Q: The target is a DUF664 domain-containing protein from Bacillaceae: MNMYCQSAFHQLEVVIASLSEIIGQLTEEDMQLRPTRGKYSIGELLAHIATIPAADGYITEGASKEKMERFYETVNMKSKDEILDHLFHNFAQLKAQFEYYTEEELQEETTSWWDVRYTRYEWLVQIVAHMYHHRGQLQAMLVHSYNKDLEVLLFE

The starting binder is an antibody Fv: VH: DVQLVESGGGLVQPGGSRKLSCSASGFTFSEDEMHWVRQAPEKGLEWVAYISNTGLLTYYADTVKGRFTISRDDPKNTLFLQMTSLRSEDTAMYYCVRGGFDDDGTRVMFWGQGTTLTVSS VL: DIVMTQATSSVPVTPGESVSISCRSSKSLIAIVGQSFLYWFLQRPGQSPQLLIYRASNRGSGVPDRFSGSGSGTAFTLTISRLEAEDVGVYYCMQSYSVPYTFGAGTKLELK

Structure prediction before any mutation:
Amino acid sequence: MNMYCQSAFHQLEVVIASLSEIIGQLTEEDMQLRPTRGKYSIGELLAHIATIPAADGYITEGASKEKMERFYETVNMKSKDEILDHLFHNFAQLKAQFEYYTEEELQEETTSWWDVRYTRYEWLVQIVAHMYHHRGQLQAMLVHSYNKDLEVLLFE
Amino acid sequence: DVQLVESGGGLVQPGGSRKLSCSASGFTFSEDEMHWVRQAPEKGLEWVAYISNTGLLTYYADTVKGRFTISRDDPKNTLFLQMTSLRSEDTAMYYCVRGGFDDDGTRVMFWGQGTTLTVSS
Amino acid sequence: DIVMTQATSSVPVTPGESVSISCRSSKSLIAIVGQSFLYWFLQRPGQSPQLLIYRASNRGSGVPDRFSGSGSGTAFTLTISRLEAEDVGVYYCMQSYSVPYTFGAGTKLELK
């Protein structure tokens, strides 16, 4: 794996390790908390986050809308332990996917089903941004809606 | 030459504690994920623990969760397995395993020689 | 946990023959890019295991081309063409698709 991908995966490990610590400090009751009617609960957001490395791995390969719809139909995470297991597994599979790309393949563009075209490397950069976006969302929900300032290091 | 040298085994009583070490050389230790794998006498292989190259992610077999801790000291090129609440079924040869890539990008799963832990009263 | 099954525990062999060893998984091991997270190791008598095959069909560094892996998904085969005396030992398959990583029980090759 080239050094640019290694750095991106290092930042993914930072977000995953901090999310794992956050999840470890939450109760199963906390997972049901919903700050805004009609929007994610804490548990629903966490399940979404755990799905990202798999979903965006498929997007990196140009998955169709129909493929993504079928993938999302298989997603079913209810407990903290299920979320943690999927987060690790989906990350590990994404890392293995990028270990297999040659330098030429990383520079090839793939097109999402909504017509965004990026190199495979830029998809990886977007996956990092996507994970951090939702960690920020989660932290804001916990701190500002529920006064849960979990003393978790969000960065190294 | 790649080398992995495990140490710290020996005889321990049930309920006891032990820390295994693995000294690594011949590769860039900080770039590779590492594992512990064990083999009970006359038995097959059992994966025990994983640690990522950054040290940020760890995973454990259910049989050792809560009792064993994997860690790494990259400046010293050393992998550790801290074991507590030891049981007779933890008796095994413990292998340190490098899970990385060589210079040409080929997958590497290199095993040390092992260190024997015996848990017996 | 994903169960890895090696149905045959021991195979008597003669140098020069071709031998196949089977491994089955309880769940598909296919990654997003279509490769299977399946490894083969050889443990020679008195030695630690060594990597033979990674991702079902790729030879590890320095592994002779008489070793080949095949299969995908849930069924895998290691084939040794023109077996040599030094190829005796216990052959393990392992999955790295999900934690805990799990091994088959092993298939021992022994000289007749």

How does it sit?

A: All structures and outcomes here are computed predictions, not laboratory measurements. Binder residues are marked HC (heavy chain) or LC (light chain), numbered sequentially along each; unmarked residues are the target's.

The Fv lies across helices. HC Ser52 and HC Thr54 hydrogen-bond to Glu13, beside contacts from HC Leu56 and HC Leu57. HC Tyr50, HC Tyr59 and LC Val99 gather around Phe88, while other LC residues reach Tyr58, Gln93, Ala96 and Tyr100.

Q: True or false: HC Ser52 to Ile with LC Val99 to Trp would outperform the start.

A: False, it is predicted to underperform badly. Isoleucine cannot replace serine's hydrogen bond to Glu13, and tryptophan may crowd Phe88, but no reliable pose emerges to confirm either explanation.

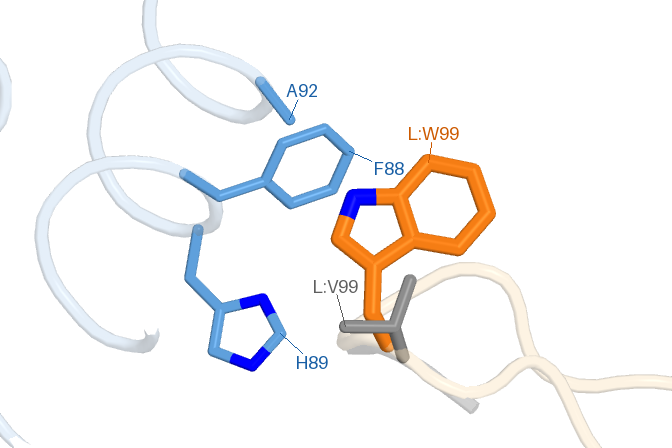
LC Val99 to Trp on the earlier pose, with the old side chain gray, the new orange, and target Phe88, His89 and Ala92 blue. Only one of the repeated predictions is pictured each time, with dashes for its possible hydrogen bonds; the text goes by what most predictions agree on, which may be fewer bonds.

Q: With HC Leu57 to Phe and HC Tyr59 to Thr, would the binder lose grip?

A: Yes, its predicted grip loosens. The leucine lies against Glu13, Ile16, Ala17 and Phe91, and the tyrosine against Phe88. The variant sits differently, with both replacements meeting Tyr100 and the phenylalanine also touching Gln97.

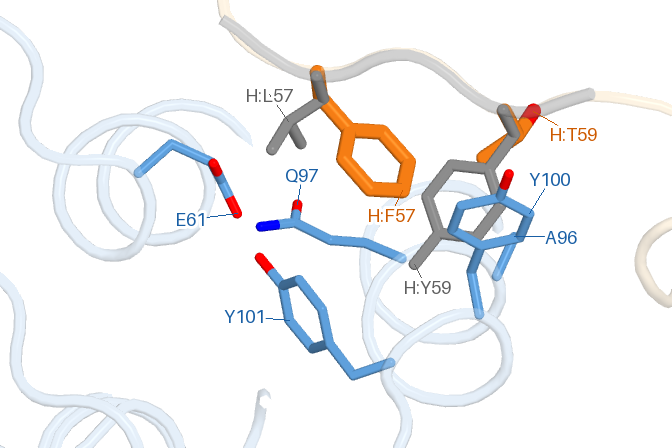
HC Leu57 to Phe and HC Tyr59 to Thr near target Gln97 and Tyr100, with the old binder overlaid on the new pose.

Q: Which direction does binding move with HC Tyr50 to Trp and HC Leu57 to Tyr?

A: Sharply downward in the prediction, with no dependable placement. Larger rings may not fit where the originals meet Phe88 and the patch around Ile16.

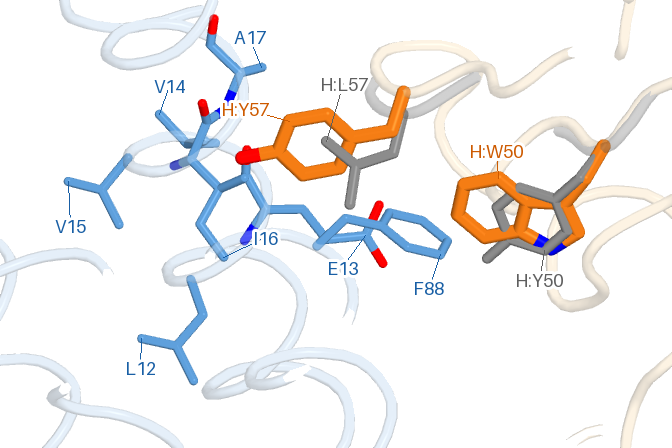
HC Leu57 to Tyr and HC Tyr50 to Trp on the earlier pose, near target Glu13, Ile16 and Phe88.

Q: Would LC Tyr97 to Ser with LC Val99 to Ala outcompete the parent sequence?

A: Yes, it is predicted to, and it becomes the parent sequence. Serine exchanges tyrosine's packing against Gln93 for a backbone hydrogen bond. Alanine keeps the Phe88 contact and adds a backbone hydrogen bond to His89, suggesting the loop settles closer.

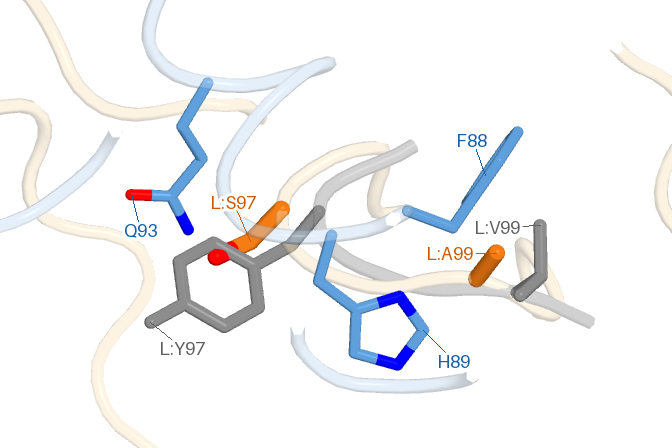
LC Tyr97 to Ser and LC Val99 to Ala beside target Phe88, His89 and Gln93.

Q: Would HC Tyr50 to Trp, HC Ser52 to Phe, HC Leu56 to Phe and HC Arg107 to Lys be worth keeping?

A: No, predicted binding declines steeply, and the pose is uncertain. The originals respectively touch Phe88, hydrogen-bond to Glu13, rest against Glu13 and Val14, and salt-bridge to Glu99. Three bulkier side chains may overfill one loop.

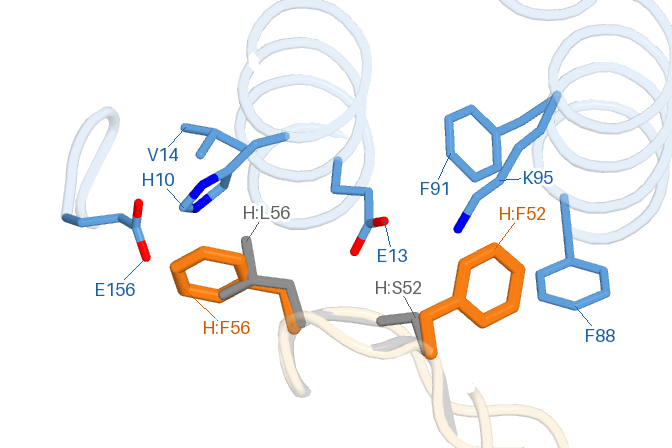
HC Leu56 to Phe and HC Ser52 to Phe on the earlier pose, near target Glu13, Val14 and Phe91.

Q: Does HC Tyr50 to Leu with HC Asn53 to Ala favour binding or disfavour it?

A: It strongly disfavours modelled binding. Tyrosine's Phe88 packing and asparagine's hydrogen bond to Lys95 vanish, with nothing lasting in their place. HC Tyr59 also loses a hydrogen bond to Asp85, and LC Ala99 leaves Phe88.

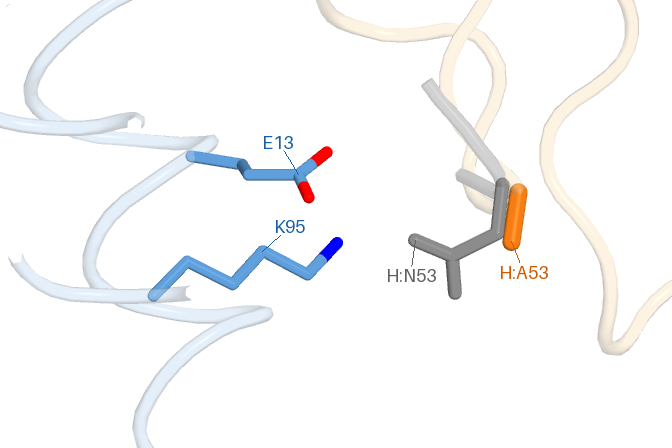
HC Asn53 to Ala beside target Glu13 and Lys95.

Q: True or false: HC Ser52 to His with LC Gly34 to Phe would outperform the parent sequence.

A: False, it is expected to fall far short, with no trustworthy pose. Histidine may be too large for serine's place beside Glu13. The glycine only grazes Tyr100, but its flexibility could matter.

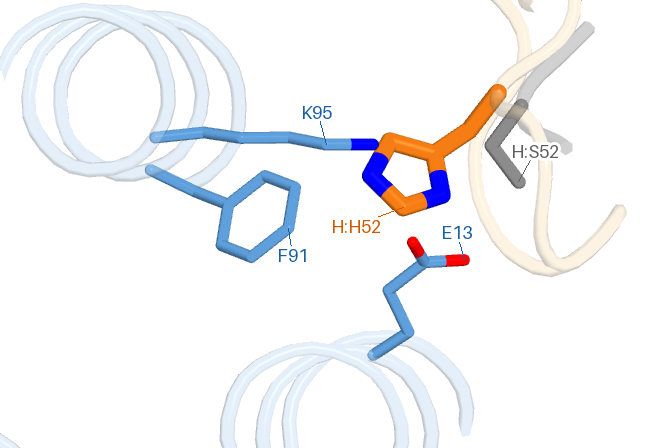
HC Ser52 to His on the earlier pose, near target Glu13, Phe91 and Lys95.

Q: With HC Arg107 to Pro and LC Ala31 to Gly, would the binder lose grip?

A: No, its predicted grip tightens, and both substitutions carry forward. Proline gives up the Glu99 salt bridge, while glycine brushes Gln93 where alanine has no lasting contact. LC Gln35 and LC Arg55 regain packing against Tyr100. Altered loop shape may be responsible, since the substituted residues' own contacts explain little.

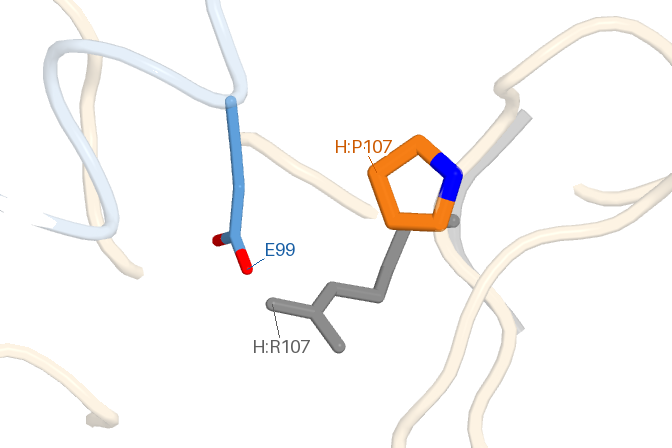
HC Arg107 to Pro beside target Glu99.

Q: Which direction does binding move with HC Asn53 to Tyr and LC Arg55 to Val?

A: Far downward, as modelled. Tyrosine hydrogen-bonds to the Gln6 backbone in place of asparagine's bond to Lys95, and the short valine loses arginine's Tyr100 contact. A hydrogen bond from LC Ser98 to His89 also disappears.

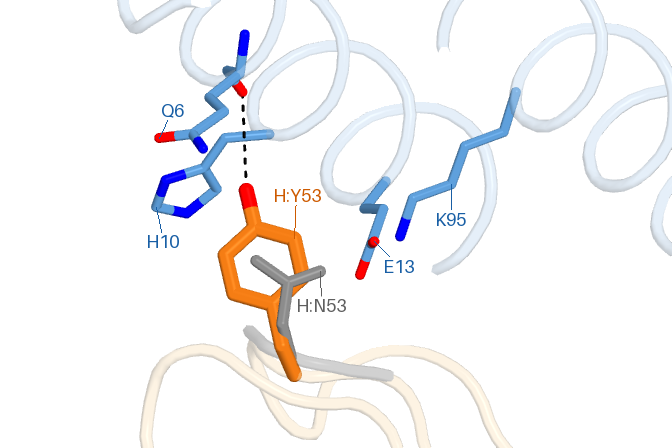
HC Asn53 to Tyr among target Gln6, His10, Glu13 and Lys95.

Q: Would HC Tyr50 to His, HC Ser52 to Arg, LC Gln35 to Asn and LC Phe37 to Trp together outcompete the parent sequence?

A: No, this trial is predicted to lose heavily, in a different pose. The HC positions abandon Phe88 and Glu13 for the Gln93 area, arginine also reaching Tyr58 and Gln97. The LC positions leave Tyr100, Gln93 and Ala96 for the Phe88 area. These new contacts apparently cannot compensate.

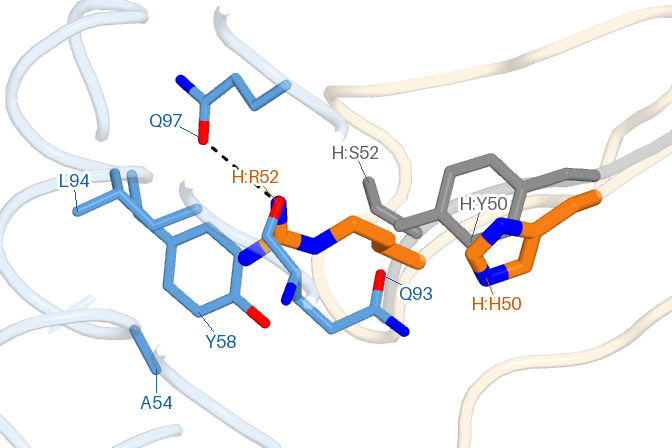
HC Ser52 to Arg and HC Tyr50 to His near target Tyr58, Gln93 and Gln97, with the old binder overlaid on the new pose.

Q: Would HC Glu33 to Asp, LC Phe37 to Leu, LC Ser97 to Tyr and LC Ser98 to Arg be worth keeping?

A: Yes, predicted binding improves, and all four enter the parent sequence. Where glutamate has no stable partner, aspartate salt-bridges to Lys95, though it sits near the similarly charged Glu99. Arginine replaces serine's His89 hydrogen bond with packing and salt-bridges to Asp85. The restored tyrosine lies against His89 and Gln93, with backbone hydrogen bonds to both. Leucine keeps Ala96 but releases Gln93, which LC Ile32 now touches. Charge pairing plausibly helps, although no substitution is isolated.

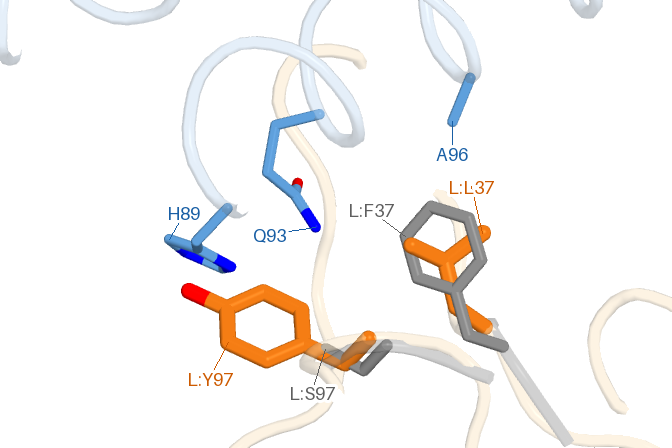
LC Ser97 to Tyr and LC Phe37 to Leu beside target His89, Gln93 and Ala96.

Q: Does HC Asp33 to Arg with LC Tyr97 to Trp favour binding or disfavour it?

A: It greatly disfavours predicted binding, leaving the pose unresolved. Arginine may repel aspartate's partner Lys95, and tryptophan may disturb the fit against His89 and Gln93.

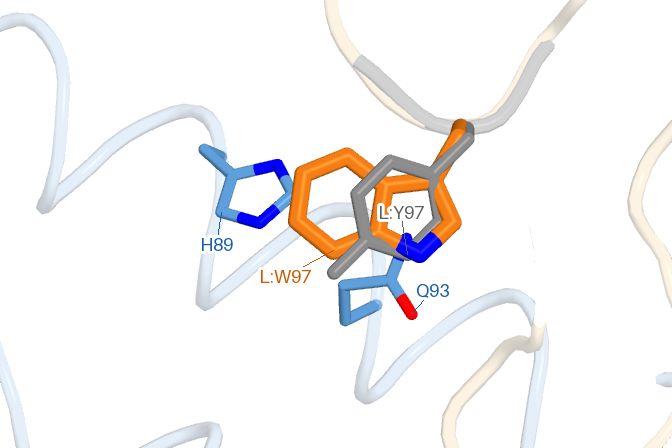
LC Tyr97 to Trp on the earlier pose, near target His89 and Gln93.

Q: True or false: HC Thr54 to Ser, HC Leu56 to Phe, LC Ile32 to Glu and LC Arg55 to His would outperform the parent sequence.

A: False, computed binding is much weaker, without a credible pose. Glutamate may bury a charge where isoleucine meets Gly57, Tyr58, Gln93 and Gln97. The other substitutions could disturb packing at His10, Glu13, Val14 and Tyr100.

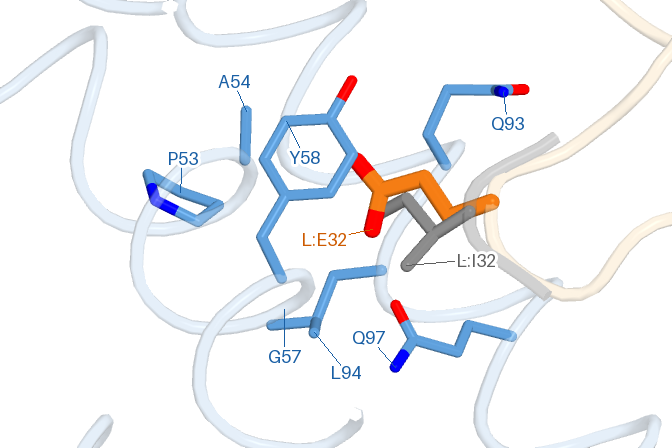
LC Ile32 to Glu among target Gly57, Tyr58, Gln93 and Gln97.

Q: With HC Asp33 to Pro, HC Leu56 to Gly, LC Ile32 to Val and LC Leu37 to Val, would the binder lose grip?

A: Yes, its modelled grip loosens drastically, and its placement is unclear. Proline cannot salt-bridge to Lys95, and the smaller residues probably leave gaps near Val14, Tyr58 and Ala96.

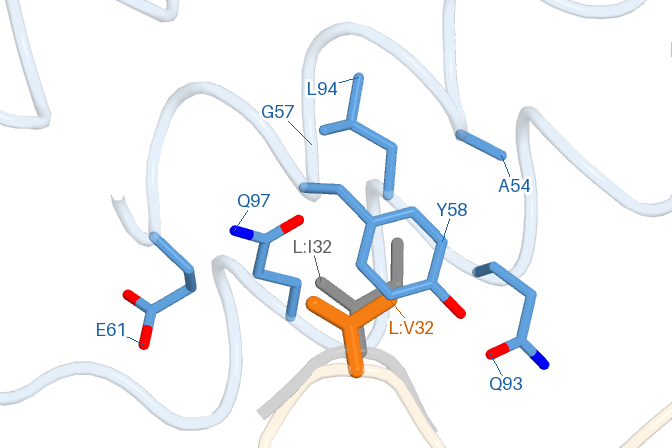
LC Ile32 to Val on the earlier pose, near target Gly57, Tyr58 and Gln97.

Q: Which direction does binding move with LC Leu37 to Lys and LC Arg98 to Ser?

A: Downward, by prediction. Lysine only skims Gln93 and Ala96, whose methyl group likely suits leucine better. Serine recovers the His89 hydrogen bond but forfeits the Asp85 salt bridge.

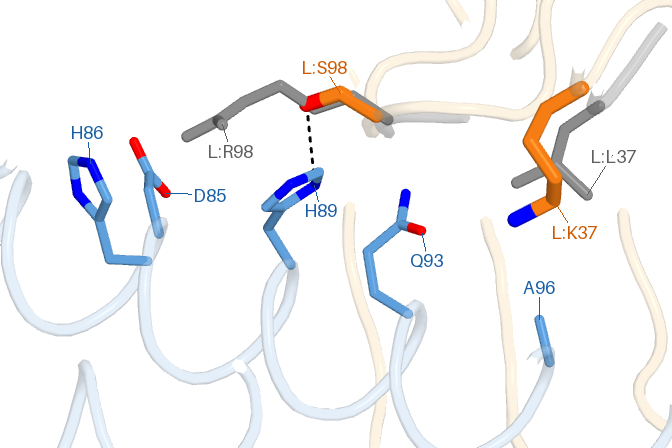
LC Arg98 to Ser and LC Leu37 to Lys beside target Asp85, His89 and Ala96.

Q: Would HC Asp33 to Thr with HC Leu57 to Arg outcompete the parent sequence?

A: No, it is expected to lose by a wide margin, with no settled pose. Threonine lacks the charge that pairs with Lys95, and arginine probably suits the nonpolar Ile16, Ala17 and Phe91 poorly.

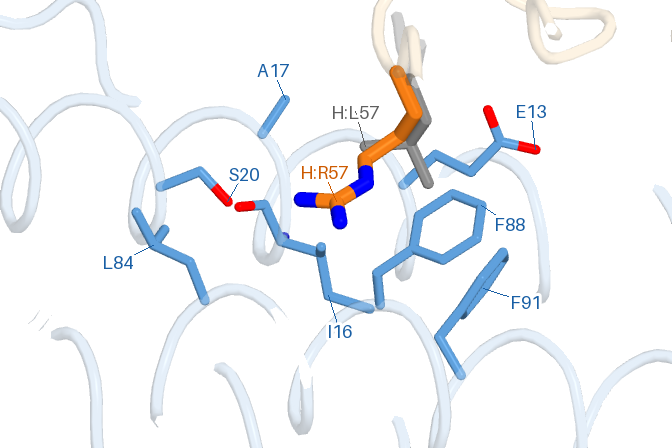
HC Leu57 to Arg on the earlier pose, near target Ile16, Ala17 and Phe91.

Q: Which design comes out best?

A: The one carrying HC Glu33 to Asp, HC Arg107 to Pro, LC Ala31 to Gly, LC Phe37 to Leu, LC Ser98 to Arg and LC Val99 to Ala. Its interface is confidently modelled, and its predicted binding far exceeds the start's.

Its sequence is: VH: DVQLVESGGGLVQPGGSRKLSCSASGFTFSEDDMHWVRQAPEKGLEWVAYISNTGLLTYYADTVKGRFTISRDDPKNTLFLQMTSLRSEDTAMYYCVRGGFDDDGTPVMFWGQGTTLTVSS VL: DIVMTQATSSVPVTPGESVSISCRSSKSLIGIVGQSLLYWFLQRPGQSPQLLIYRASNRGSGVPDRFSGSGSGTAFTLTISRLEAEDVGVYYCMQSYRAPYTFGAGTKLELK

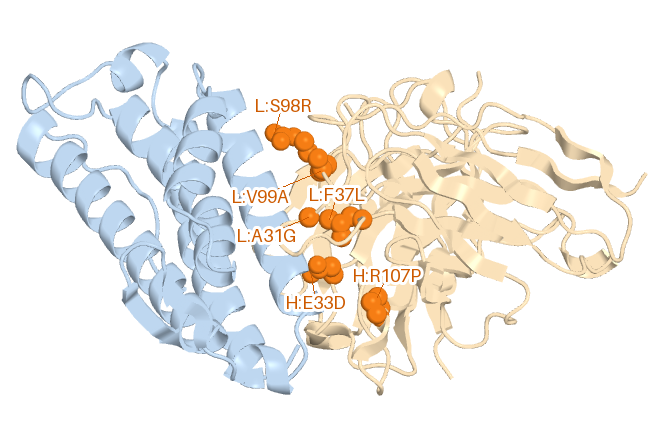
The final complex, with the target pale blue, the binder pale orange and side chains differing from the start as orange spheres.

Q: What does this target want from a binder?

A: The predictions favour complementary charges, with HC Asp33 facing Lys95 and LC Arg98 facing Asp85. They favour small polar side chains at HC Ser52 and HC Thr54 for Glu13, and HC Asn53 for Lys95. Aliphatic packing comes from HC Leu56, HC Leu57, LC Ile32 and LC Leu37. HC Tyr50, HC Tyr59 and the small LC Ala99 surround Phe88, LC Tyr97 covers His89 and Gln93, and LC Gln35 and LC Arg55 meet Tyr100.

They discourage bulk at HC positions 52 and 57, replacing HC Tyr50, adding charge at the aliphatic contacts, or removing either salt bridge. Because every trial combines substitutions, these individual preferences remain inferences.